# Reading a nanobody interface with ferrous iron transport protein A

Target, Curtobacterium ferrous iron transport protein A: MTDPDLPTTGPSQAALARARALAALDGAELGDRLVVRAHDGDGARDALGELTDRTADTVTIATRRGPVTVRRSDVVAAKPVPPPPPRRARRSEVEPSS

Starting binder, a 118-residue nanobody: QVQLQESGGGLVQAGGSLRLSCAASAASISSYNMGWYRQAPGKERAAAAAASVNGNTYAADSVKGRFTISRDNAKNTVYLQMNSLKPEDTAVYYCAANPATSGYRPYWGQGTQVTVSS

Here is the predicted structure of the unmutated complex.
Amino acid sequence: MTDPDLPTTGPSQAALARARALAALDGAELGDRLVVRAHDGDGARDALGELTDRTADTVTIATRRGPVTVRRSDVVAAKPVPPPPPRRARRSEVEPSS
Amino acid sequence: QVQLQESGGGLVQAGGSLRLSCAASAASISSYNMGWYRQAPGKERAAAAAASVNGNTYAADSVKGRFTISRDNAKNTVYLQMNSLKPEDTAVYYCAANPATSGYRPYWGQGTQVTVSS
Repeated sequence: MTDPDLPTTGPSQAALARARALAALDGAELGDRLVVRAHDGDGARDALGELTDRTADTVTIATRRGPVTVRRSDVVAAKPVPPPPPRRARRSEVEPSS
Repeated sequence: QVQLQESGGGLVQAGGSLRLSCAASAASISSYNMGWYRQAPGKERAAAAAASVNGNTYAADSVKGRFTISRDNAKNTVYLQMNSLKPEDTAVYYCAANPATSGYRPYWGQGTQVTVSS
């Protein structure tokens, strides 16, 4: 019977996803909103927010929990995301959700 | 580990200006990406401006053209110049720092209150 756990020996899907992520990061402008997934120990973390800096080795994301610096070598995936909806109601009113 | 203390907040009339300072100690800001965040009552904390070690800056759309972040590594201090203030800028303003090489645990100051009256 075929075993779905067969080892992968060619170019990995992870390597292709990472290459696409790095291209997306390189094509982004400062201020663009992104989600960046990166290795963190034996797991992964997401950084969601605005791209505020890019170097040869890092990207920095301004998340709602503070600035996060992600090494490019740790990047697993990245994609642009739409801006969040406004948090503040007009003239201090709380608007119903639409 | 870096320690941050904000100052310069207060009450200001709409259209006015204020300059916030974030004095750092126990480490040099030259190794940190710095930011100013704000939290209005009942709202989540949000980024207002950021300054990287490379000199790149960012400002949120709601403050772009009005707020300017700058850093003075010699004084180990980051500034937020706030011009053309509006009542919706009323918030506690926090300074934040994250190591420029990598990191997921930013350091925060205690915050300084800014209140903009109409």

The site lies mainly on target strands, notably Glu50 to Asp53 and Pro67 to Arg71, with loop residues such as Arg64 to Gly66 alongside. The binder meets it with its CDR loops and part of its framework. Numbering is sequential along each chain, not an antibody scheme.

All structures and binding outcomes here come from computation, not measurement. Each mutant carries a binder replacement and is compared with the current lead, initially the starting design.

## Side chains of CDR2 and CDR3

Is the p.Ser52Ile mutant predicted to bind worse than the current lead?

Prediction: Yes, far worse. Binder Ser52, in CDR2, nestles against target Asp53 and hydrogen-bonds to it, whereas the mutant cannot be placed reliably. Isoleucine probably removes the bond and crowds the carboxylate with a nonpolar branch.

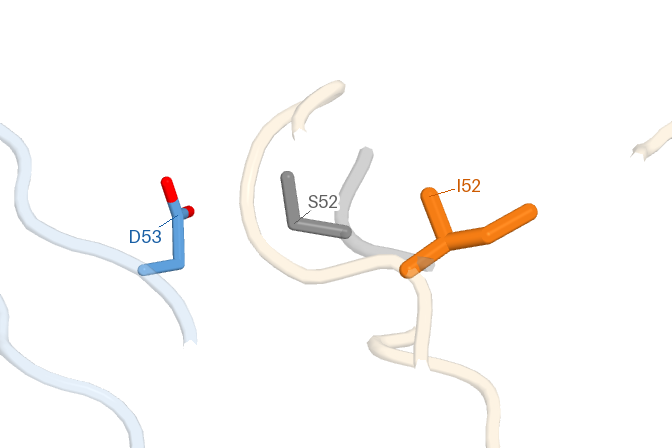
The p.Ser52Ile mutant laid onto the earlier pose near target Asp53, with the old side chain gray, the new one orange and target residues blue. In every panel, a dashed line is a polar contact in that particular model; a bond that most other predictions lack is treated as absent in the text.

With p.Tyr58Asp, does the modelled binder become less sticky toward the target?

Prediction: Yes, much less sticky. Binder Tyr58, also in CDR2, rests on target Gly31, Glu50 and Thr52. With aspartate, no dependable pose emerges. Losing the broad ring is a likely cause, and a negative charge near Glu50 may add to the cost.

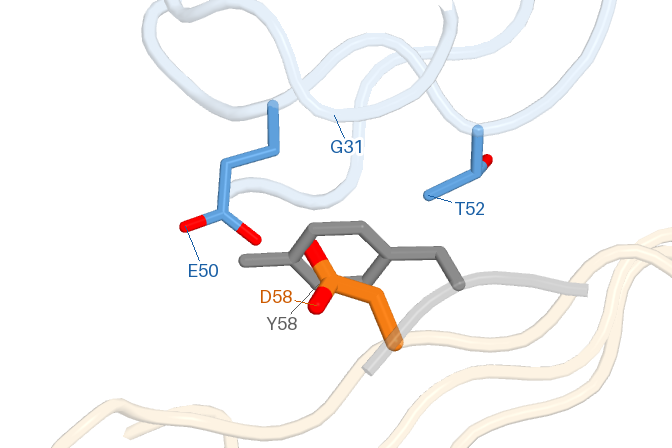
Replacement p.Tyr58Asp with target Gly31, Glu50 and Thr52.

Does p.Thr101Trp make this nanobody a weaker binder in the model?

Prediction: Yes, far weaker. Binder Thr101, in CDR3, only grazes target Thr58, Thr69 and Arg71, yet tryptophan leaves the binding geometry uncertain. A light contact need not mean there is room for a bulky indole.

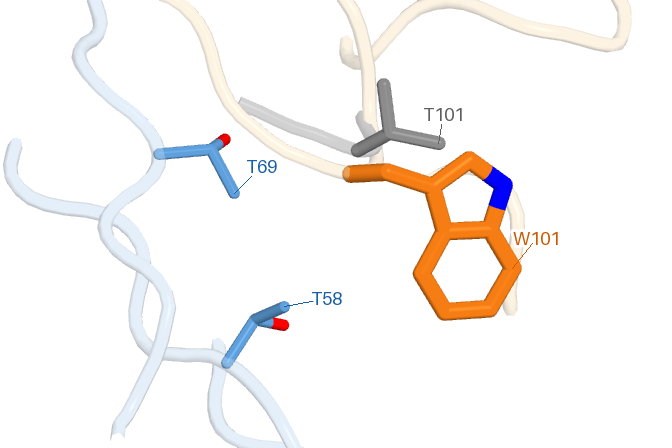
Replacement p.Thr101Trp with target Thr58 and Thr69.

Does the p.Tyr104Asn mutant show enhanced predicted affinity over the current lead?

Prediction: No, diminished. Binder Tyr104, in CDR3, lies against target Arg45, Val68 and Val70, and the mutant finds no convincing placement. A short, polar amide seems a poor cover for the valines.

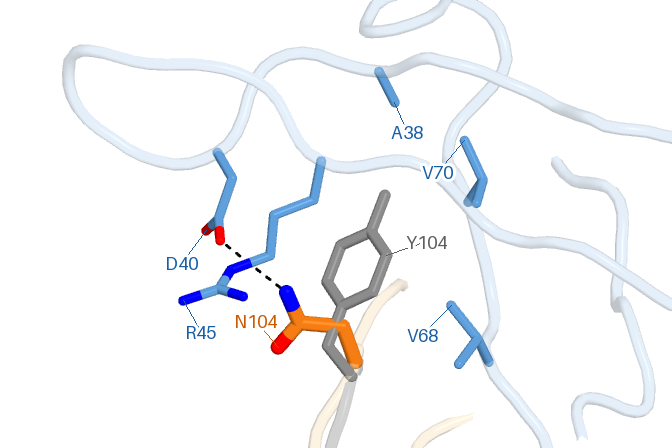
Replacement p.Tyr104Asn with target Ala38, Asp40, Arg45, Val68 and Val70.

What is the expected affinity change for p.Tyr58Gln?

Prediction: A large decrease. The ring's contact with target Gly31, Glu50 and Thr52 again gives way to an uncertain pose. Glutamine is neutral, so charge repulsion alone is unlikely to explain this position's sensitivity.

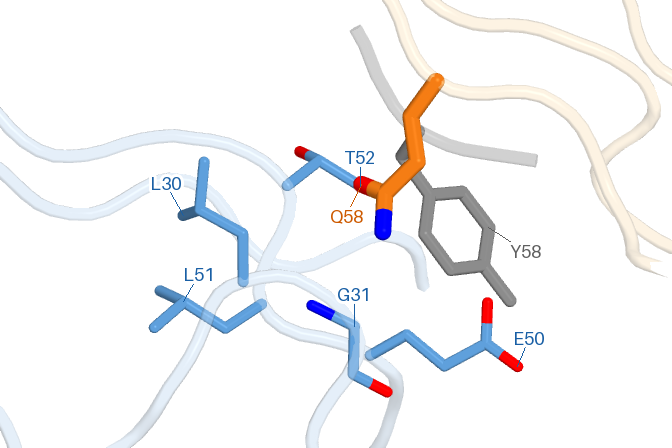
Replacement p.Tyr58Gln with target Leu30, Gly31, Glu50, Leu51 and Thr52.

Is the p.Tyr58Ser mutant predicted to bind worse than the current lead?

Prediction: Yes, far worse, with no trustworthy pose. Serine keeps a hydroxyl but cannot span the same target patch. Together, the three replacements suggest that tyrosine's large, flat surface is what matters. The starting design remains the lead.

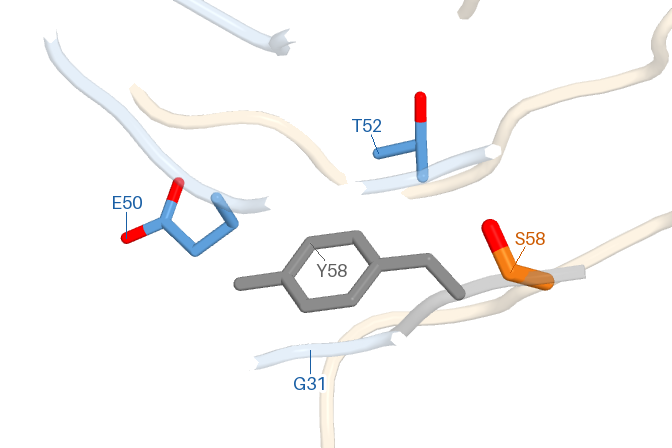
Replacement p.Tyr58Ser with target Gly31, Glu50 and Thr52.

## CDR3 along the target strand

With p.Pro99Leu, does the modelled binder become less sticky?

Prediction: No, it becomes stickier, and this mutant becomes the current lead. Binder Pro99 makes a backbone hydrogen bond to target Thr69, while leucine only brushes that residue in this model. The contacts do not explain the gain, though releasing proline's backbone constraint might help the loop settle.

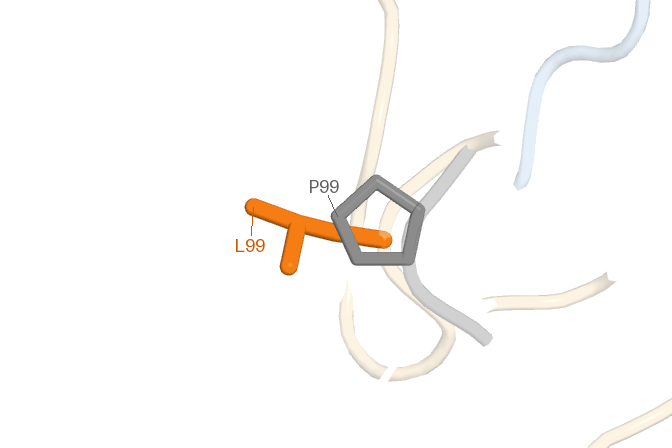
Replacement p.Pro99Leu, with no target residue close enough to be drawn.

Does p.Tyr104Trp make the nanobody a weaker binder in the model?

Prediction: No, a stronger one. Tryptophan keeps tyrosine's contacts with target Arg45, Val68 and Val70 and extends to Ala38, Asp40, Asp46 and Ala47. The larger ring plausibly covers this patch more fully, continuing the trend from asparagine to tyrosine.

Elsewhere, binder Ala50 and Asn54 engage target Thr52 and Asp53, respectively. Binder Asn98 shifts its hydrogen bond from target Thr69 to the Pro67 backbone, and binder Glu44 loses its salt bridge to target Arg87. The current lead is now p.Pro99Leu+p.Tyr104Trp.

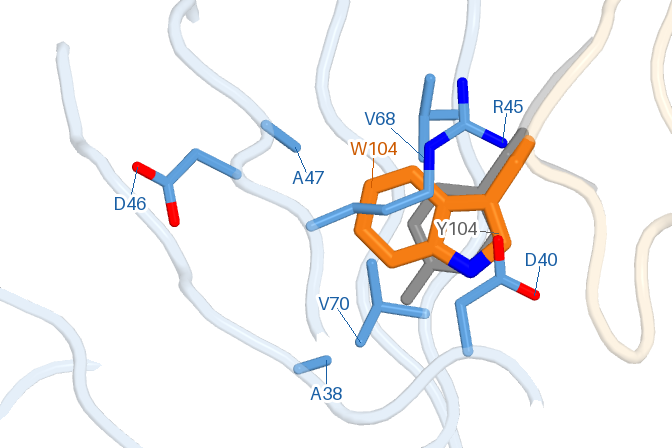
Replacement p.Tyr104Trp with target Ala38, Asp40, Arg45, Asp46, Ala47, Val68 and Val70.

Does the p.Pro106Ala mutant show enhanced predicted affinity?

Prediction: No, comparable, so proline stays. Both side chains sit against target Gly66 and Pro67, suggesting that a small nonpolar group suffices. Binder Asn98 returns its hydrogen bond to target Thr69 and touches Val68, while binder Leu99 loses a backbone bond to Thr69 that is present in the current lead.

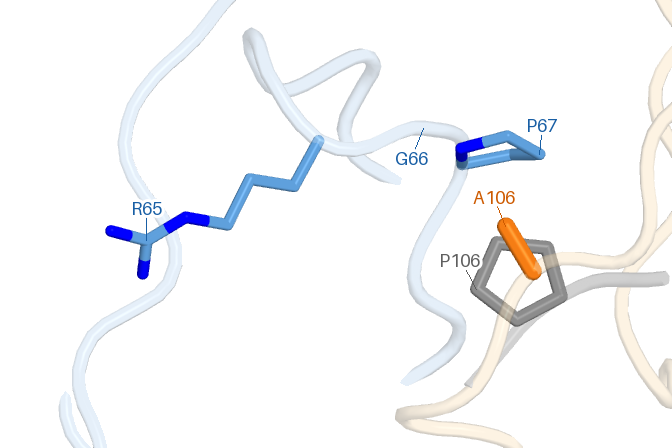
Replacement p.Pro106Ala with target Arg65, Gly66 and Pro67.

What is the expected affinity change for p.Thr101Ser?

Prediction: None to speak of, and the lead is unchanged. Serine skims target Thr58, Thr69 and Arg71 just as threonine does, so the missing methyl group appears to contribute little.

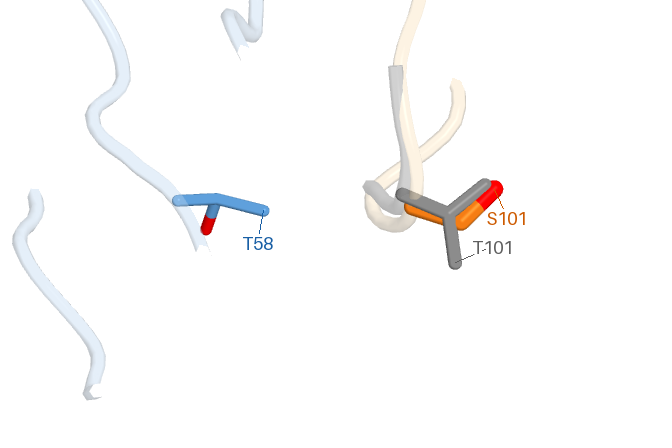
Replacement p.Thr101Ser with target Thr58.

Is the p.Gly103Tyr mutant predicted to bind worse than the current lead?

Prediction: Yes, far worse. Binder Gly103 pairs backbone to backbone with target Thr69. Tyrosine instead leans on target Arg71 and hydrogen-bonds to Arg71 and Asp74. The pairing disappears, as do binder Leu99's bond to Thr69 and binder Ser102's contact with Arg71. Glycine probably permits a close approach to the strand that new side-chain bonds cannot make up for.

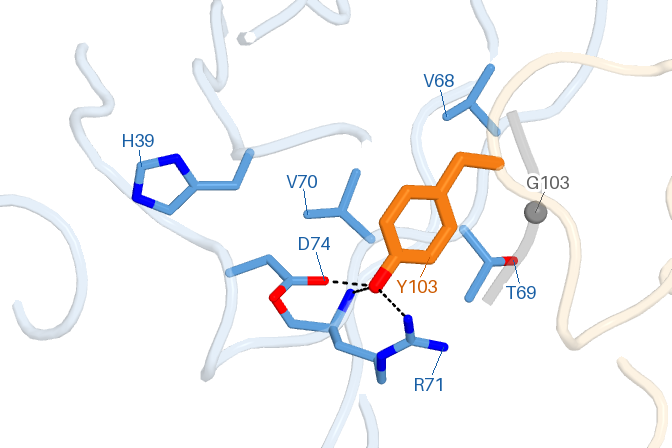
Replacement p.Gly103Tyr with target Thr69, Arg71 and Asp74 among the residues drawn.

## The CDR2 turn and the flanks of CDR3

With p.Asn54Asp, does the modelled binder become less sticky?

Prediction: No, about equally sticky, so asparagine stays. Binder Asn54 hydrogen-bonds to target Asp53, whereas aspartate merely brushes target Thr55. Other contacts shuffle, with binder Tyr58 reaching target Leu30 and binder Ala50 leaving target Thr52. The lost bond appears dispensable, or is offset by such shifts.

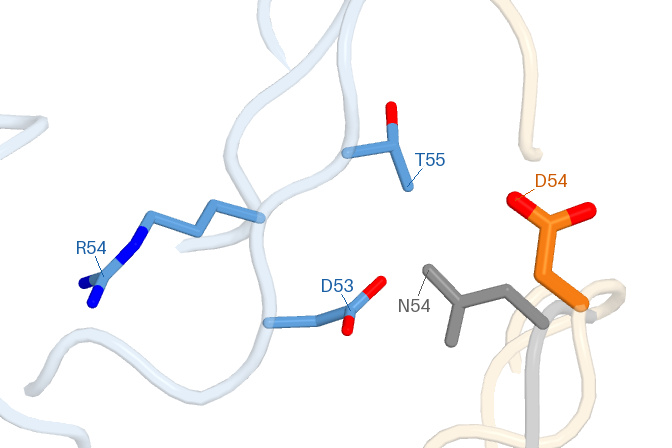
Replacement p.Asn54Asp with target Asp53, Arg54 and Thr55.

Does p.Ala97Tyr make the nanobody a weaker binder in the model?

Prediction: Yes, weaker. Near the base of CDR3, alanine and tyrosine alike have only glancing contact with target Pro67. The contacts leave the decline unexplained, although the ring might disturb the binder's own loop packing.

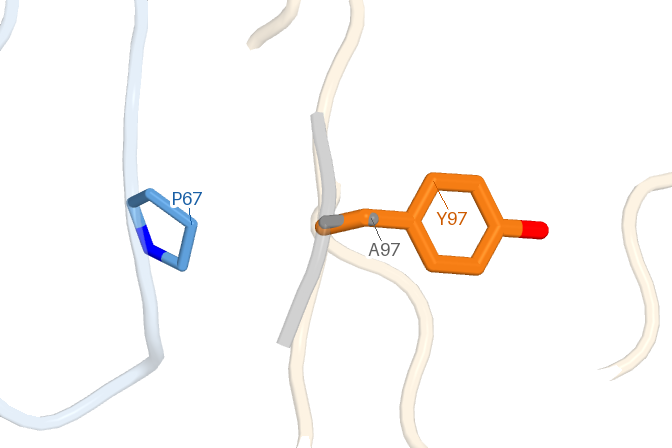
Replacement p.Ala97Tyr with target Pro67.

Does the p.Thr101Tyr mutant show enhanced predicted affinity?

Prediction: No, diminished. Where threonine hardly engages the target, tyrosine presses against target Arg71 and hydrogen-bonds to it. Binder Tyr58 also reaches target Leu30, while binder Asn54 loses its bond to target Asp53. Taken with the tryptophan and serine mutants, this suggests that position 101 prefers a small residue even when a ring finds new contacts.

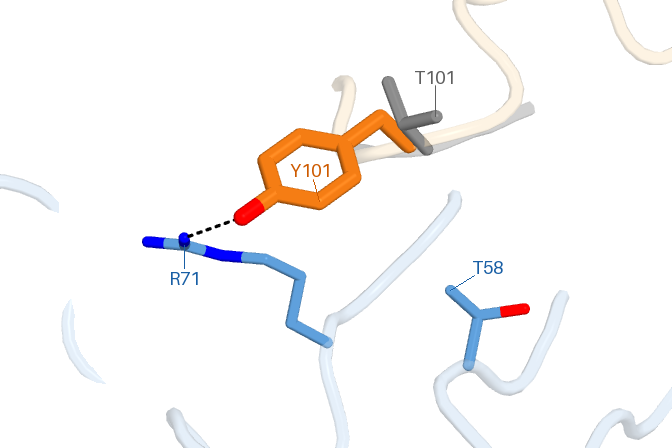
Replacement p.Thr101Tyr with target Thr58 and Arg71.

What is the expected affinity change for p.Asn98Ile?

Prediction: A large increase, and the replacement joins the current lead. Binder Asn98 touches target Pro67 and hydrogen-bonds to its backbone. Isoleucine gives up that bond but lies against both Pro67 and Val68, nonpolar neighbors that probably suit hydrocarbon better than an amide.

Binder Tyr37 also gains a hydrogen bond to the target Thr63 backbone. Binder Asn33 loses its bond to target Thr69, and binder Trp108 its contact with target Arg65.

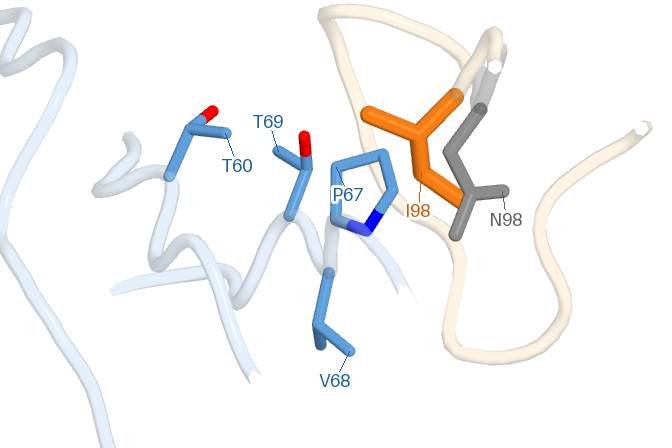
Replacement p.Asn98Ile with target Thr60, Pro67, Val68 and Thr69.

Is the p.Asn54Gly mutant predicted to bind worse than the current lead?

Prediction: No, they are comparable, and asparagine stays. Glycine loses the hydrogen bond to target Asp53 and keeps no lasting contact. As with aspartate, the bond seems expendable, perhaps because binder Ser52 and Asn56 also serve Asp53.

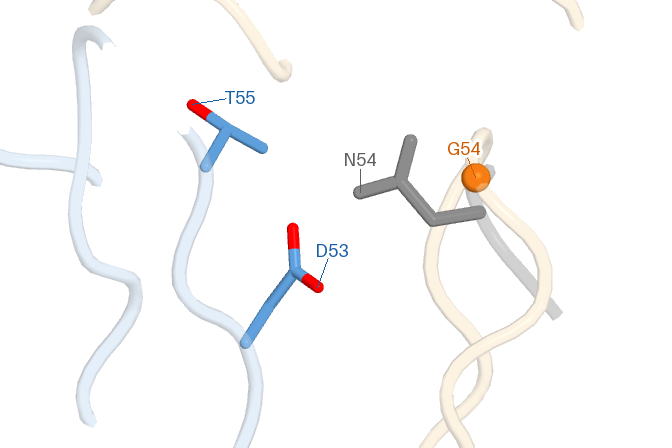
Replacement p.Asn54Gly with target Asp53 and Thr55.

## What the target wants from a binder

The best design overall is p.Asn98Ile+p.Pro99Leu+p.Tyr104Trp. It is predicted to bind far better than the starting design, with a confidently modelled interface.

Final sequence: QVQLQESGGGLVQAGGSLRLSCAASAASISSYNMGWYRQAPGKERAAAAAASVNGNTYAADSVKGRFTISRDNAKNTVYLQMNSLKPEDTAVYYCAAILATSGWRPYWGQGTQVTVSS

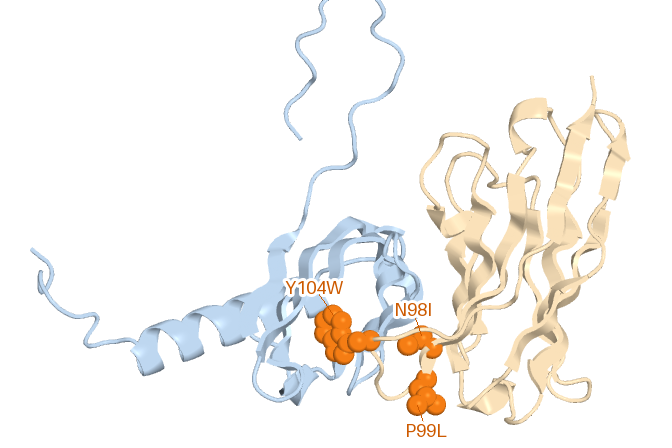
The whole final complex, target pale blue and binder pale orange, with the side chains that differ from the start as orange spheres.

In CDR3, the predictions favor nonpolar cover beside close backbone pairing. Binder position 98 suits isoleucine against target Pro67 and Val68, and position 104 suits a large aromatic, with tryptophan reaching from target Val68 and Val70 to Arg45 and its neighbors. Binder Gly103 and Leu99 both bond to target Thr69 through their backbones, although leucine's advantage over proline remains unexplained.

In CDR2, the predictions favor small, polar Ser52 beside target Asp53 and the Tyr58 ring over target Gly31, Glu50 and Thr52. Binder positions 54 and 106 tolerate the replacements tried. Binder Asn33, Tyr37, Glu44 and Asn56 add polar links to target Thr60, Thr63, Arg64 and Asp53, respectively, but their importance is untested.

The predictions argue against a nonpolar branch at binder position 52, smaller polar residues at 58 or 104, and bulky rings at 97, 101 or 103, especially where new side-chain contacts cost the backbone pairing with target Thr69.